The target was the Sigma 54 modulation protein / S30EA ribosomal protein from Nocardioides.

Target sequence, possibly a single domain: MKVQVNTDTNVDVHEARSDEITAEIAQSLARFEDRVTRVEVHLGNESAGRPTGDDFRCLIEARPAGMDPIAVTHHAATLTDALSGATDRIEARLTSTFERKEGHESRDTIRGH

Starting nanobody, numbered sequentially rather than by an antibody scheme: QVQLQESGGGLVQAGGSLRLSCAASGGTYRIRAMGWFRQAPGKEREFVAASRMASGSTYYADSVRGRFTISRDNAKNTVYLEMNSLKPEDTAVYYCAAQRGILGDVENEANVDFWGQGTQVTVSS

This is the structural model for those sequences.
């Protein structure tokens, strides 16, 4: 599993911080490591014109092997909440996706020799 | 529920050393940072040290930098605090703290999701 972090120009994420984000995402999705080839994390700040204070945006795209990409987006008032929310959402989507696939494979395994 | 179990506190002479440990168990929450706060009698609780569990990045209060070392065993959800060159002002109850948020401010108590019951460290002069 390869994790790539991309930031908009208005999000100040130094290289050391980017390595920390990469480590946290990879660990959060570790149980999918053998089935997901790539994960892209996109961080943005939509501060201009926002009255609510939900300024940070995190988009996570996961690429399961042999399947269409899955993407989620989460907005929050802080970078940590945007990251955490999007990570929870992509984990839930991957879980649901692979539980259906594992159900099919378990049925096939039972019928196999 | 996540439970934090501290150990390793006690009485030591000034200049001595102690090693604290804290293990997280139970619950369904992923722990992203673990560390220590301390509270001396009559004072507010203050940050001591923390580690990011995945990356291993470390953070220290200025008062302990160079004397204390934090390390983690991510597979065991455990952090260790090696306390060297102890001073009487290090006397406090040391509380293990754990955070769920990705890249939360480790020094901010408001970001702590789980607390240990505390372990007493007493440094005699």
């Amino acid at each position: 599993m390869k994790v790539q972090v991309n930031t908009d120009t208005n999000v100040d994420v130094h290289e050391a911080r980017s390595d920390e984000i990469t480590a946290e995402i990879a660990q959060s999705l570790a149980r999918f490591e053998d089935r997901v080839t790539r994960v892209e994390v996109h961080l943005g700040n939509e501060s201009a014109g926002r009255p609510t204070g939900d300024d940070f945006r995190c988009l996570i795209e996961a690429r399961p092997a042999g399947m269409d990409p899955i993407a989620v987006t989460h907005h929050a008032a802080t970078l940590t909440d945007a990251l955490s929310g999007a990570t929870d959402r992509i984990e839930a989507r991957l879980t649901s996706t692979f539980e259906r696939k594992e159900g099919h494979e378990s049925r096939d395994t039972i019928r196999g020799h | 529920q996540v439970q934090l179990q501290e150990s390793g506190g006690g009485l030591v002479q000034a200049g001595g050393s102690l090693r604290l440990s804290c293990a997280a168990s139970g619950g369904t929450y992923r722990i992203r940072a673990m560390g220590w706060f301390r509270q001396a009698p009559g004072k507010e609780r203050e940050f001591v040290a923390a580690s990011r569990m995945a990356s291993g990045s470390t953070y220290y209060a200025d008062s302990v930098r160079g004397r204390f070392t934090i390390s983690r065993d991510n597979a065991k959800n455990t952090v260790y605090l090696e306390m060297n060159s102890l001073k009487p002002e290090d006397t406090a109850v040391y509380y293990c703290a754990a955070q769920r948020g990705i890249l939360g401010d480790v020094e901010n108590e408001a970001n702590v999701d789980f607390w240990g019951q505390g372990t007493q460290v007493t440094v005699s002069s």

All structures and changes in binding described here came from computation, not experiment.

## Trial 1: position 59

Glutamine in place of the binder's Tyr59, in CDR2, was predicted to be neutral. Tyrosine had hydrogen-bonded to the target's Glu20, whereas the shorter glutamine made no lasting contact. That bond appeared dispensable, perhaps because the binder's Ser57 also bonded to Glu20. The starting design remained the baseline.

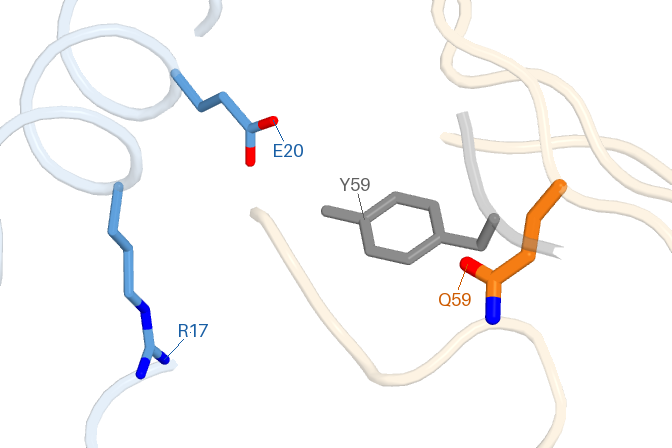
Glutamine (orange) in place of Tyr59 (gray), with the target's Arg17 and Glu20 (blue). These views use one predicted model apiece and draw its polar contacts as dashes; a bond that most other predictions lack is treated as absent in the text.

## Trial 2: position 54

With valine in place of Ala54 in CDR2, predicted binding was reduced. Alanine had rested against Ala23, Glu24 and Gln27 on a target helix, and the variant could not be docked with confidence. A site that suited a lone methyl group may have had little room for valine's branch. Alanine stayed.

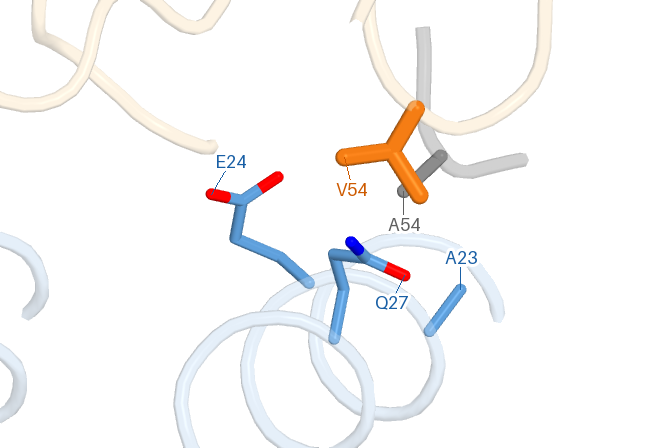
Valine in place of Ala54, with the target's Ala23, Glu24 and Gln27.

## Trial 3: positions 52 and 104

Lysine in place of Arg52 in CDR2, together with tyrosine in place of Gly104 in CDR3, was strongly disfavored by the calculation. Arg52 had sat near the target's similarly charged Arg17, while Gly104 only grazed the target's Thr80. No reliable complex emerged, so the contacts could not show which edit did the harm. Both were discarded.

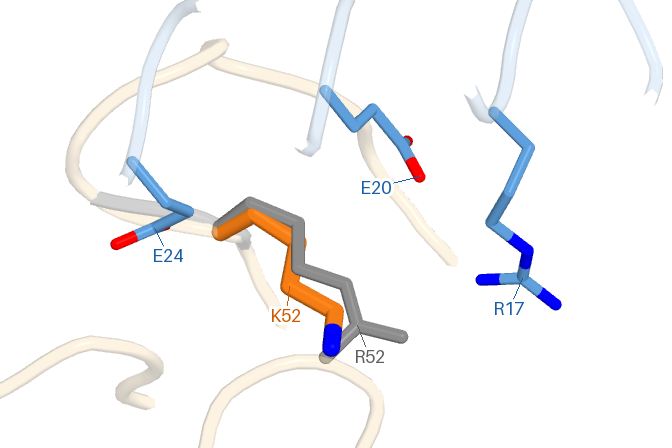
Lysine in place of Arg52, overlaid on the baseline pose, with the target's Arg17, Glu20 and Glu24.

## Trial 4: positions 55 and 104

Histidine in place of both Ser55 in CDR2 and Gly104 left predicted binding essentially unchanged. Serine had touched only the target's Glu20; His55 also reached Asp19 and Ala23, and His104 hydrogen-bonded to the target's Asp81. However, the binder's Arg30 lost its hydrogen bond to the target's Ser28 backbone, and the binder's Ile102 lost its backbone bonds to Thr80 and Ser84. Gains and losses may have canceled, and the baseline stood.

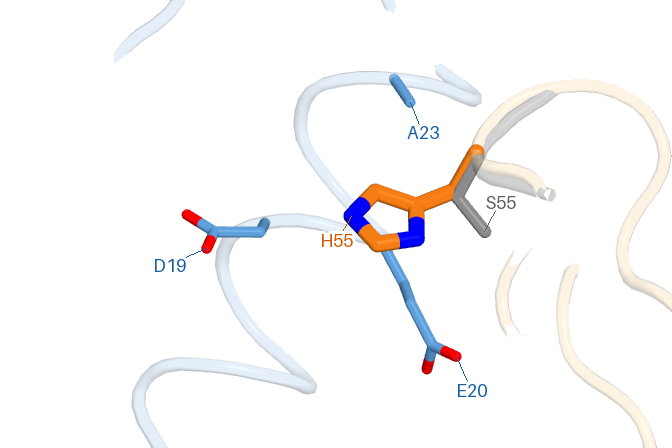
Histidine in place of Ser55, with the target's Asp19, Glu20 and Ala23.

## Trial 5: position 30

Asparagine in place of Arg30, in CDR1, came out behind in the prediction. Arginine had lain against the target's Ser28, bonded to its backbone and formed a salt bridge with Glu91. The variant's placement was uncertain, but a short, uncharged amide could not have supplied that bridge, a plausible reason for the decline. Arginine was retained.

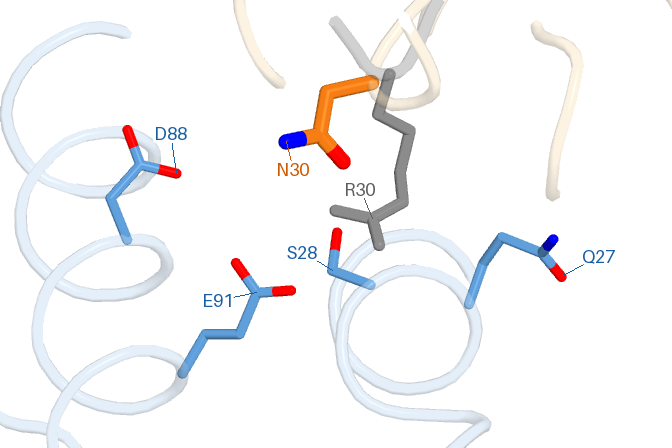
Asparagine in place of Arg30, with the target's Gln27, Ser28, Asp88 and Glu91.

## Trial 6: position 54

Lysine in place of Ala54 was predicted to be severely damaging. Alanine's close fit against the target's Ala23, Glu24 and Gln27 gave way to a complex too uncertain to interpret. Although lysine could in principle pair with Glu24, lack of space probably mattered more than charge. The edit was dropped.

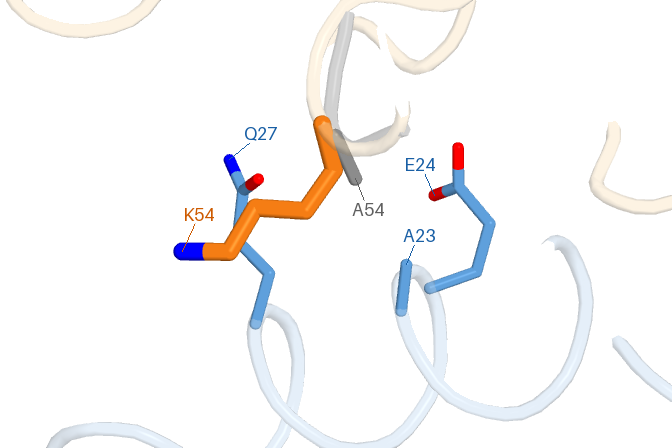
Lysine in place of Ala54, overlaid on the baseline pose, with the target's Ala23, Glu24 and Gln27.

## Trial 7: position 103

Predicted binding was sharply reduced by phenylalanine in place of Leu103, in CDR3. Leucine had nestled against the target's Arg17, Glu20 and Ile21, and the variant found no dependable binding position. A rigid aromatic ring may have been too large for this partly charged site. The baseline did not change.

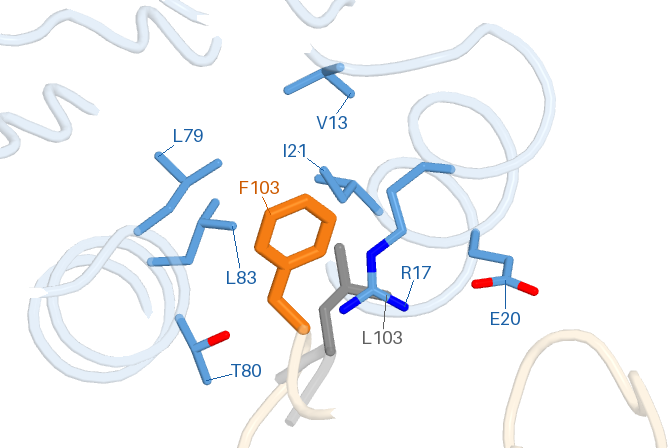
Phenylalanine in place of Leu103, with target residues including Arg17, Glu20 and Ile21.

## Trial 8: position 54

Proline in place of Ala54 was predicted to be highly deleterious. No trustworthy arrangement replaced alanine's contacts with the target's Ala23, Glu24 and Gln27. Proline adds bulk, restricts the backbone and removes its amide hydrogen, any of which could have upset a loop lying so near the helix. Alanine was again kept.

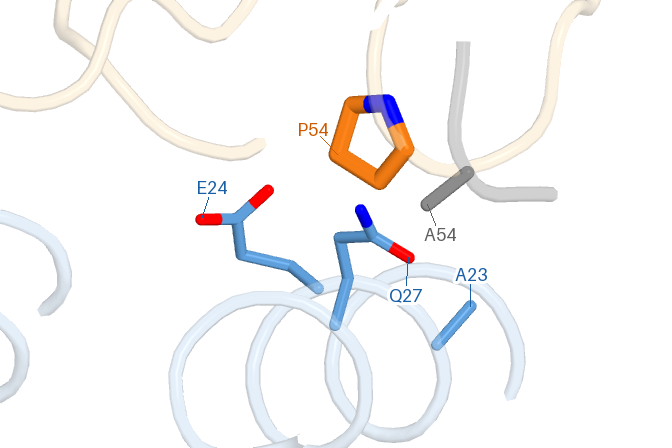
Proline in place of Ala54, with the target's Ala23, Glu24 and Gln27.

## Trial 9: positions 55 and 102

Asparagine in place of Ser55, combined with histidine in place of Ile102 in CDR3, came out far behind in the prediction. Serine had only touched the target's Glu20, but isoleucine had pressed against Glu24, Leu83, Ser84 and Thr87 while its backbone bonded to Thr80 and Ser84. The variant's pose was unresolved. Position 102 had more to lose, though this trial could not separate the edits, and neither was adopted.

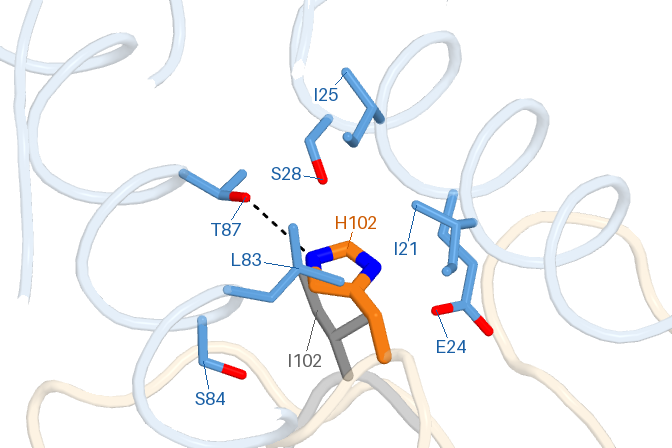
Histidine in place of Ile102, with target residues including Glu24, Leu83, Ser84 and Thr87.

## Trial 10: position 103

The calculation heavily disfavored isoleucine in place of Leu103. Where leucine had met the target's Arg17, Glu20 and Ile21, its isomer yielded no convincing complex. The two are similar in size and hydrophobicity, but isoleucine branches closer to the backbone, so shape was the likely problem. Leucine stayed in the baseline.

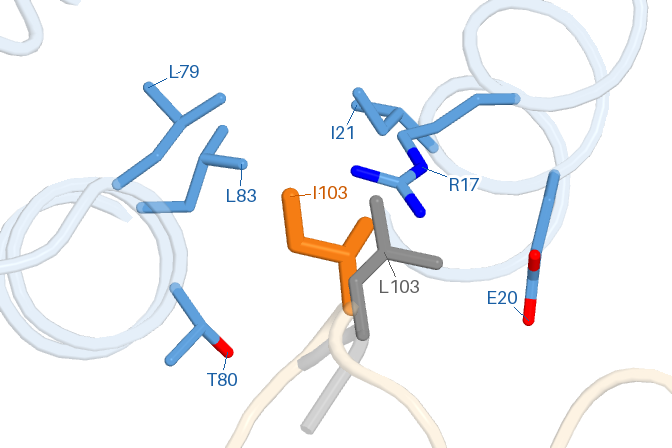
Isoleucine in place of Leu103, with target residues including Arg17, Glu20 and Ile21.

## Trial 11: positions 32 and 55

Leucine in place of Arg32 in CDR1, along with tyrosine in place of Ser55, was predicted to be beneficial. Arginine had formed a salt bridge with the target's Glu24 and a hydrogen bond with Ser28; leucine simply lay against Glu24 and Gln27. Tyrosine extended serine's contact with Glu20 to Asp19 and Ala23.

Elsewhere on the binder, Arg52 took up a salt bridge with the target's Glu24, Arg30 gained one with Asp88, and the Ile31 backbone bonded to Gln27. Arg30 lost its bond to the Ser28 backbone, and Ile102 lost its contact with Glu24 and its backbone bond to Thr80. Broader coverage of the helix and rearranged charge pairs may have outweighed these losses, though neither edit could be credited alone. Both entered the baseline.

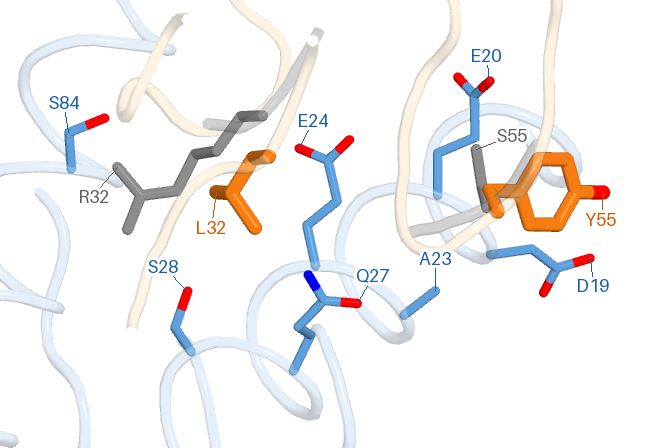
Leucine in place of Arg32 and tyrosine in place of Ser55, with target residues including Asp19, Glu20, Ala23, Glu24 and Gln27.

## Trial 12: position 29

Arginine in place of Tyr29, in CDR1, improved predicted binding. Tyrosine had made no persistent contact, whereas arginine formed a salt bridge with the target's Glu91. The backbones of the binder's Ile102 and Leu103 also gained hydrogen bonds to the target's Thr80. A long, positive side chain apparently made use of an acidic partner that tyrosine had not engaged. This variant became the baseline.

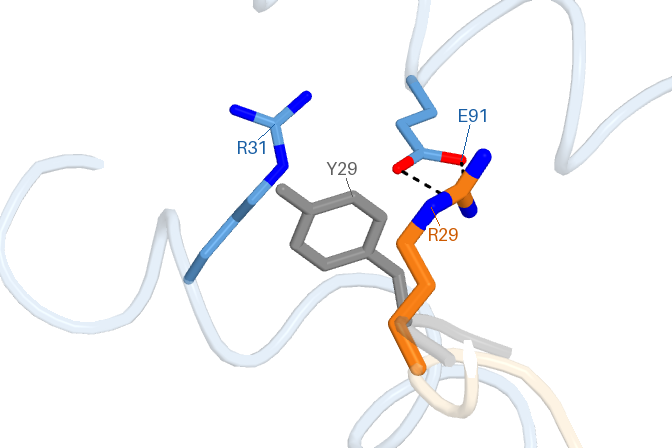
Arginine in place of Tyr29, with the target's Arg31 and Glu91.

## Trial 13: position 30

Isoleucine in place of Arg30 was disfavored by the calculation. It kept arginine's contact with the target's Ser28 and added Gln27, but gave up the salt bridge with Asp88. The CDR3 backbone bonds to Thr80 that had just appeared were lost too. Like the earlier asparagine, this suggested that position 30 needed reach and positive charge, and arginine remained.

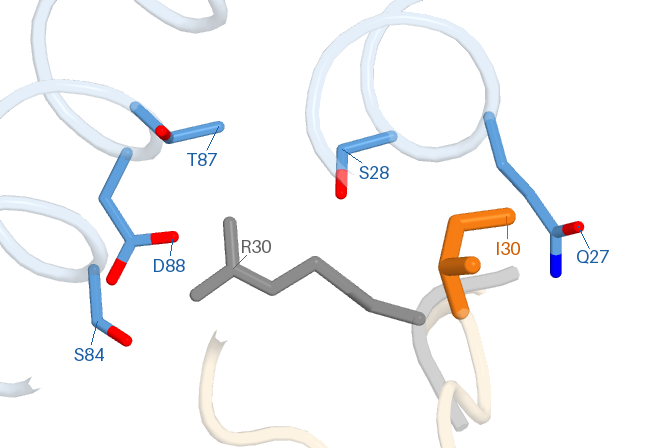
Isoleucine in place of Arg30, with target residues including Gln27, Ser28 and Asp88.

## Trial 14: positions 55 and 108

Glutamate in place of Tyr55, with serine in place of Asn108 in CDR3, was predicted to be very damaging. Tyrosine had covered the target's Asp19, Glu20 and Ala23, while Asn108 had no stable contact. The variant could not be placed reliably. Repulsion between glutamate and that acidic patch was a reasonable suspect, but an effect of serine on the CDR3 loop could not be excluded. Neither edit was kept.

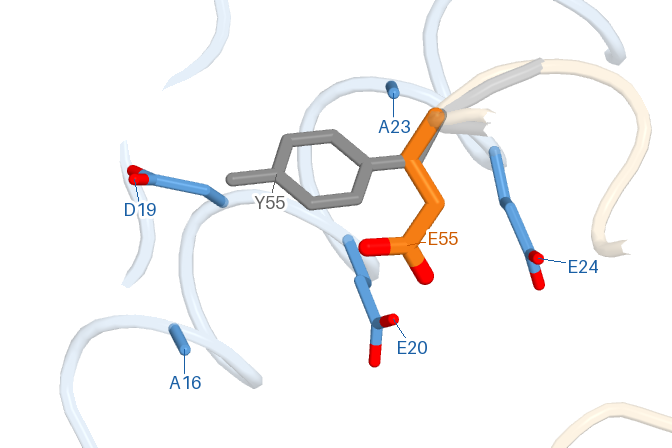
Glutamate in place of Tyr55, overlaid on the baseline pose, with target residues including Asp19, Glu20 and Ala23.

## Trial 15: position 54

Valine in place of Ala54, now on the updated baseline, again came out behind in the prediction. This time the complex was interpretable: valine touched the target's Ala23 and Gln27 but lost alanine's contact with Glu24. The binder's Tyr55 parted from Ala23, and both the Ile31 backbone and framework Asn74 lost hydrogen bonds to Gln27. The extra bulk seemed to hold neighboring residues off the helix, so alanine stayed.

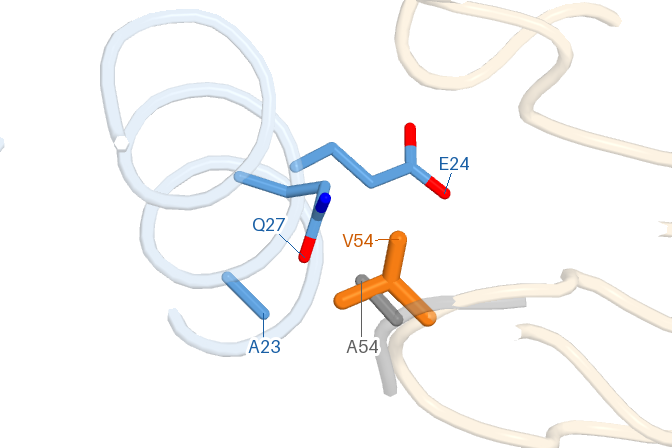
Valine in place of Ala54, with the target's Ala23, Glu24 and Gln27.

## Trial 16: position 102

Histidine in place of Ile102, this time alone, greatly reduced predicted binding. Isoleucine had fitted against the target's Leu83, Ser84 and Thr87, with backbone bonds to Thr80 and Ser84; histidine gave no credible docking. A flat, polar ring probably suited this partly hydrophobic site poorly. The edit was rejected, and it may have been enough to explain trial 9 as well.

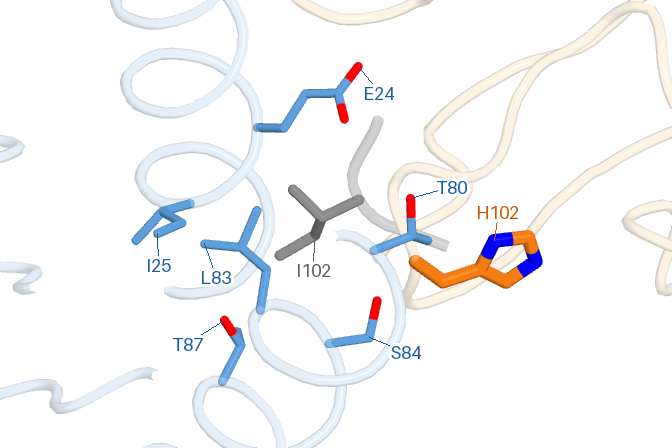
Histidine in place of Ile102, overlaid on the baseline pose, with target residues including Thr80, Leu83, Ser84 and Thr87.

## Trial 17: position 103

Asparagine in place of Leu103 was predicted to be advantageous. Leucine had leaned on the target's Glu20 and Ile21, with backbone bonds to Glu24 and Thr80. Asparagine kept the Ile21 contact and the Glu24 bond, gave up the Thr80 bond, and hydrogen-bonded to Arg17 and Glu20. The binder's Arg52 gained a salt bridge with Glu20, while Arg30 lost contact with Ser28.

Unlike phenylalanine or isoleucine, asparagine roughly preserves leucine's outline. Its amide can also both donate and accept hydrogen bonds, which probably suited these oppositely charged neighbors. The edit was carried forward.

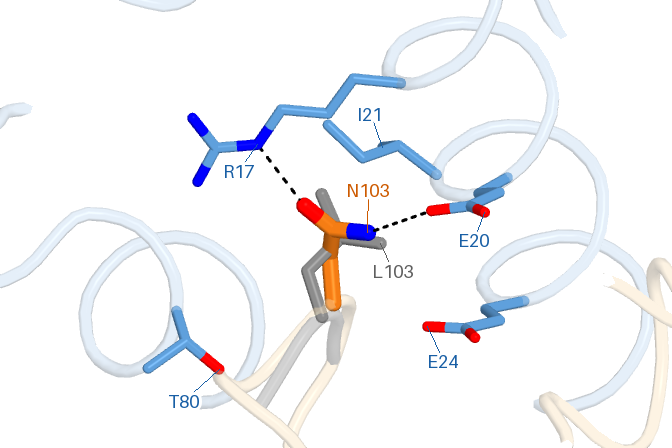
Asparagine in place of Leu103, with the target's Arg17, Glu20, Ile21, Glu24 and Thr80.

## The resulting design

The best design combined Arg29, Leu32, Tyr55 and Asn103. It came out far ahead of the start in the prediction, with a confidently modelled interface.

Final sequence: QVQLQESGGGLVQAGGSLRLSCAASGGTRRILAMGWFRQAPGKEREFVAASRMAYGSTYYADSVRGRFTISRDNAKNTVYLEMNSLKPEDTAVYYCAAQRGINGDVENEANVDFWGQGTQVTVSS

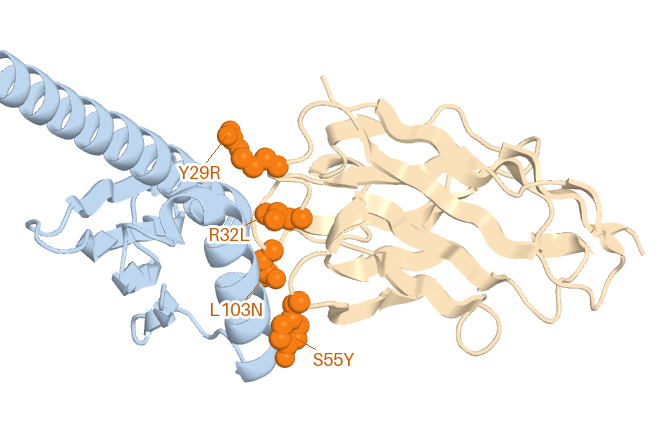
The final complex, with the target pale blue, the binder pale orange and the side chains that differ from the start as orange spheres.

## What the target wanted from a binder

The predictions favored a binder that fitted closely against the target's helices and paired with their acidic residues. In CDR1, that meant arginines at positions 29 and 30, facing the target's Glu91 and Asp88. In CDR2, it meant a small alanine at 54 against the target's Ala23, Glu24 and Gln27. In CDR3, it meant hydrophobic Ile102 near the target's Ile25 and Leu83, with its backbone bonded to Thr80 and Ser84, and a compact amide at 103 bridging Arg17 and Glu20.

The binder's Leu32 and Tyr55 were favored as a pair, lying along the target helix from Asp19 to Gln27, while Arg52 paired with Glu20 and Glu24. The hydrogen bond from the binder's Tyr59 appeared optional.

The predictions argued against bulk or proline at binder position 54, uncharged replacements at 30, histidine at 102, and phenylalanine or isoleucine at 103. Negative charge at 55 also looked risky, although it was never tried alone.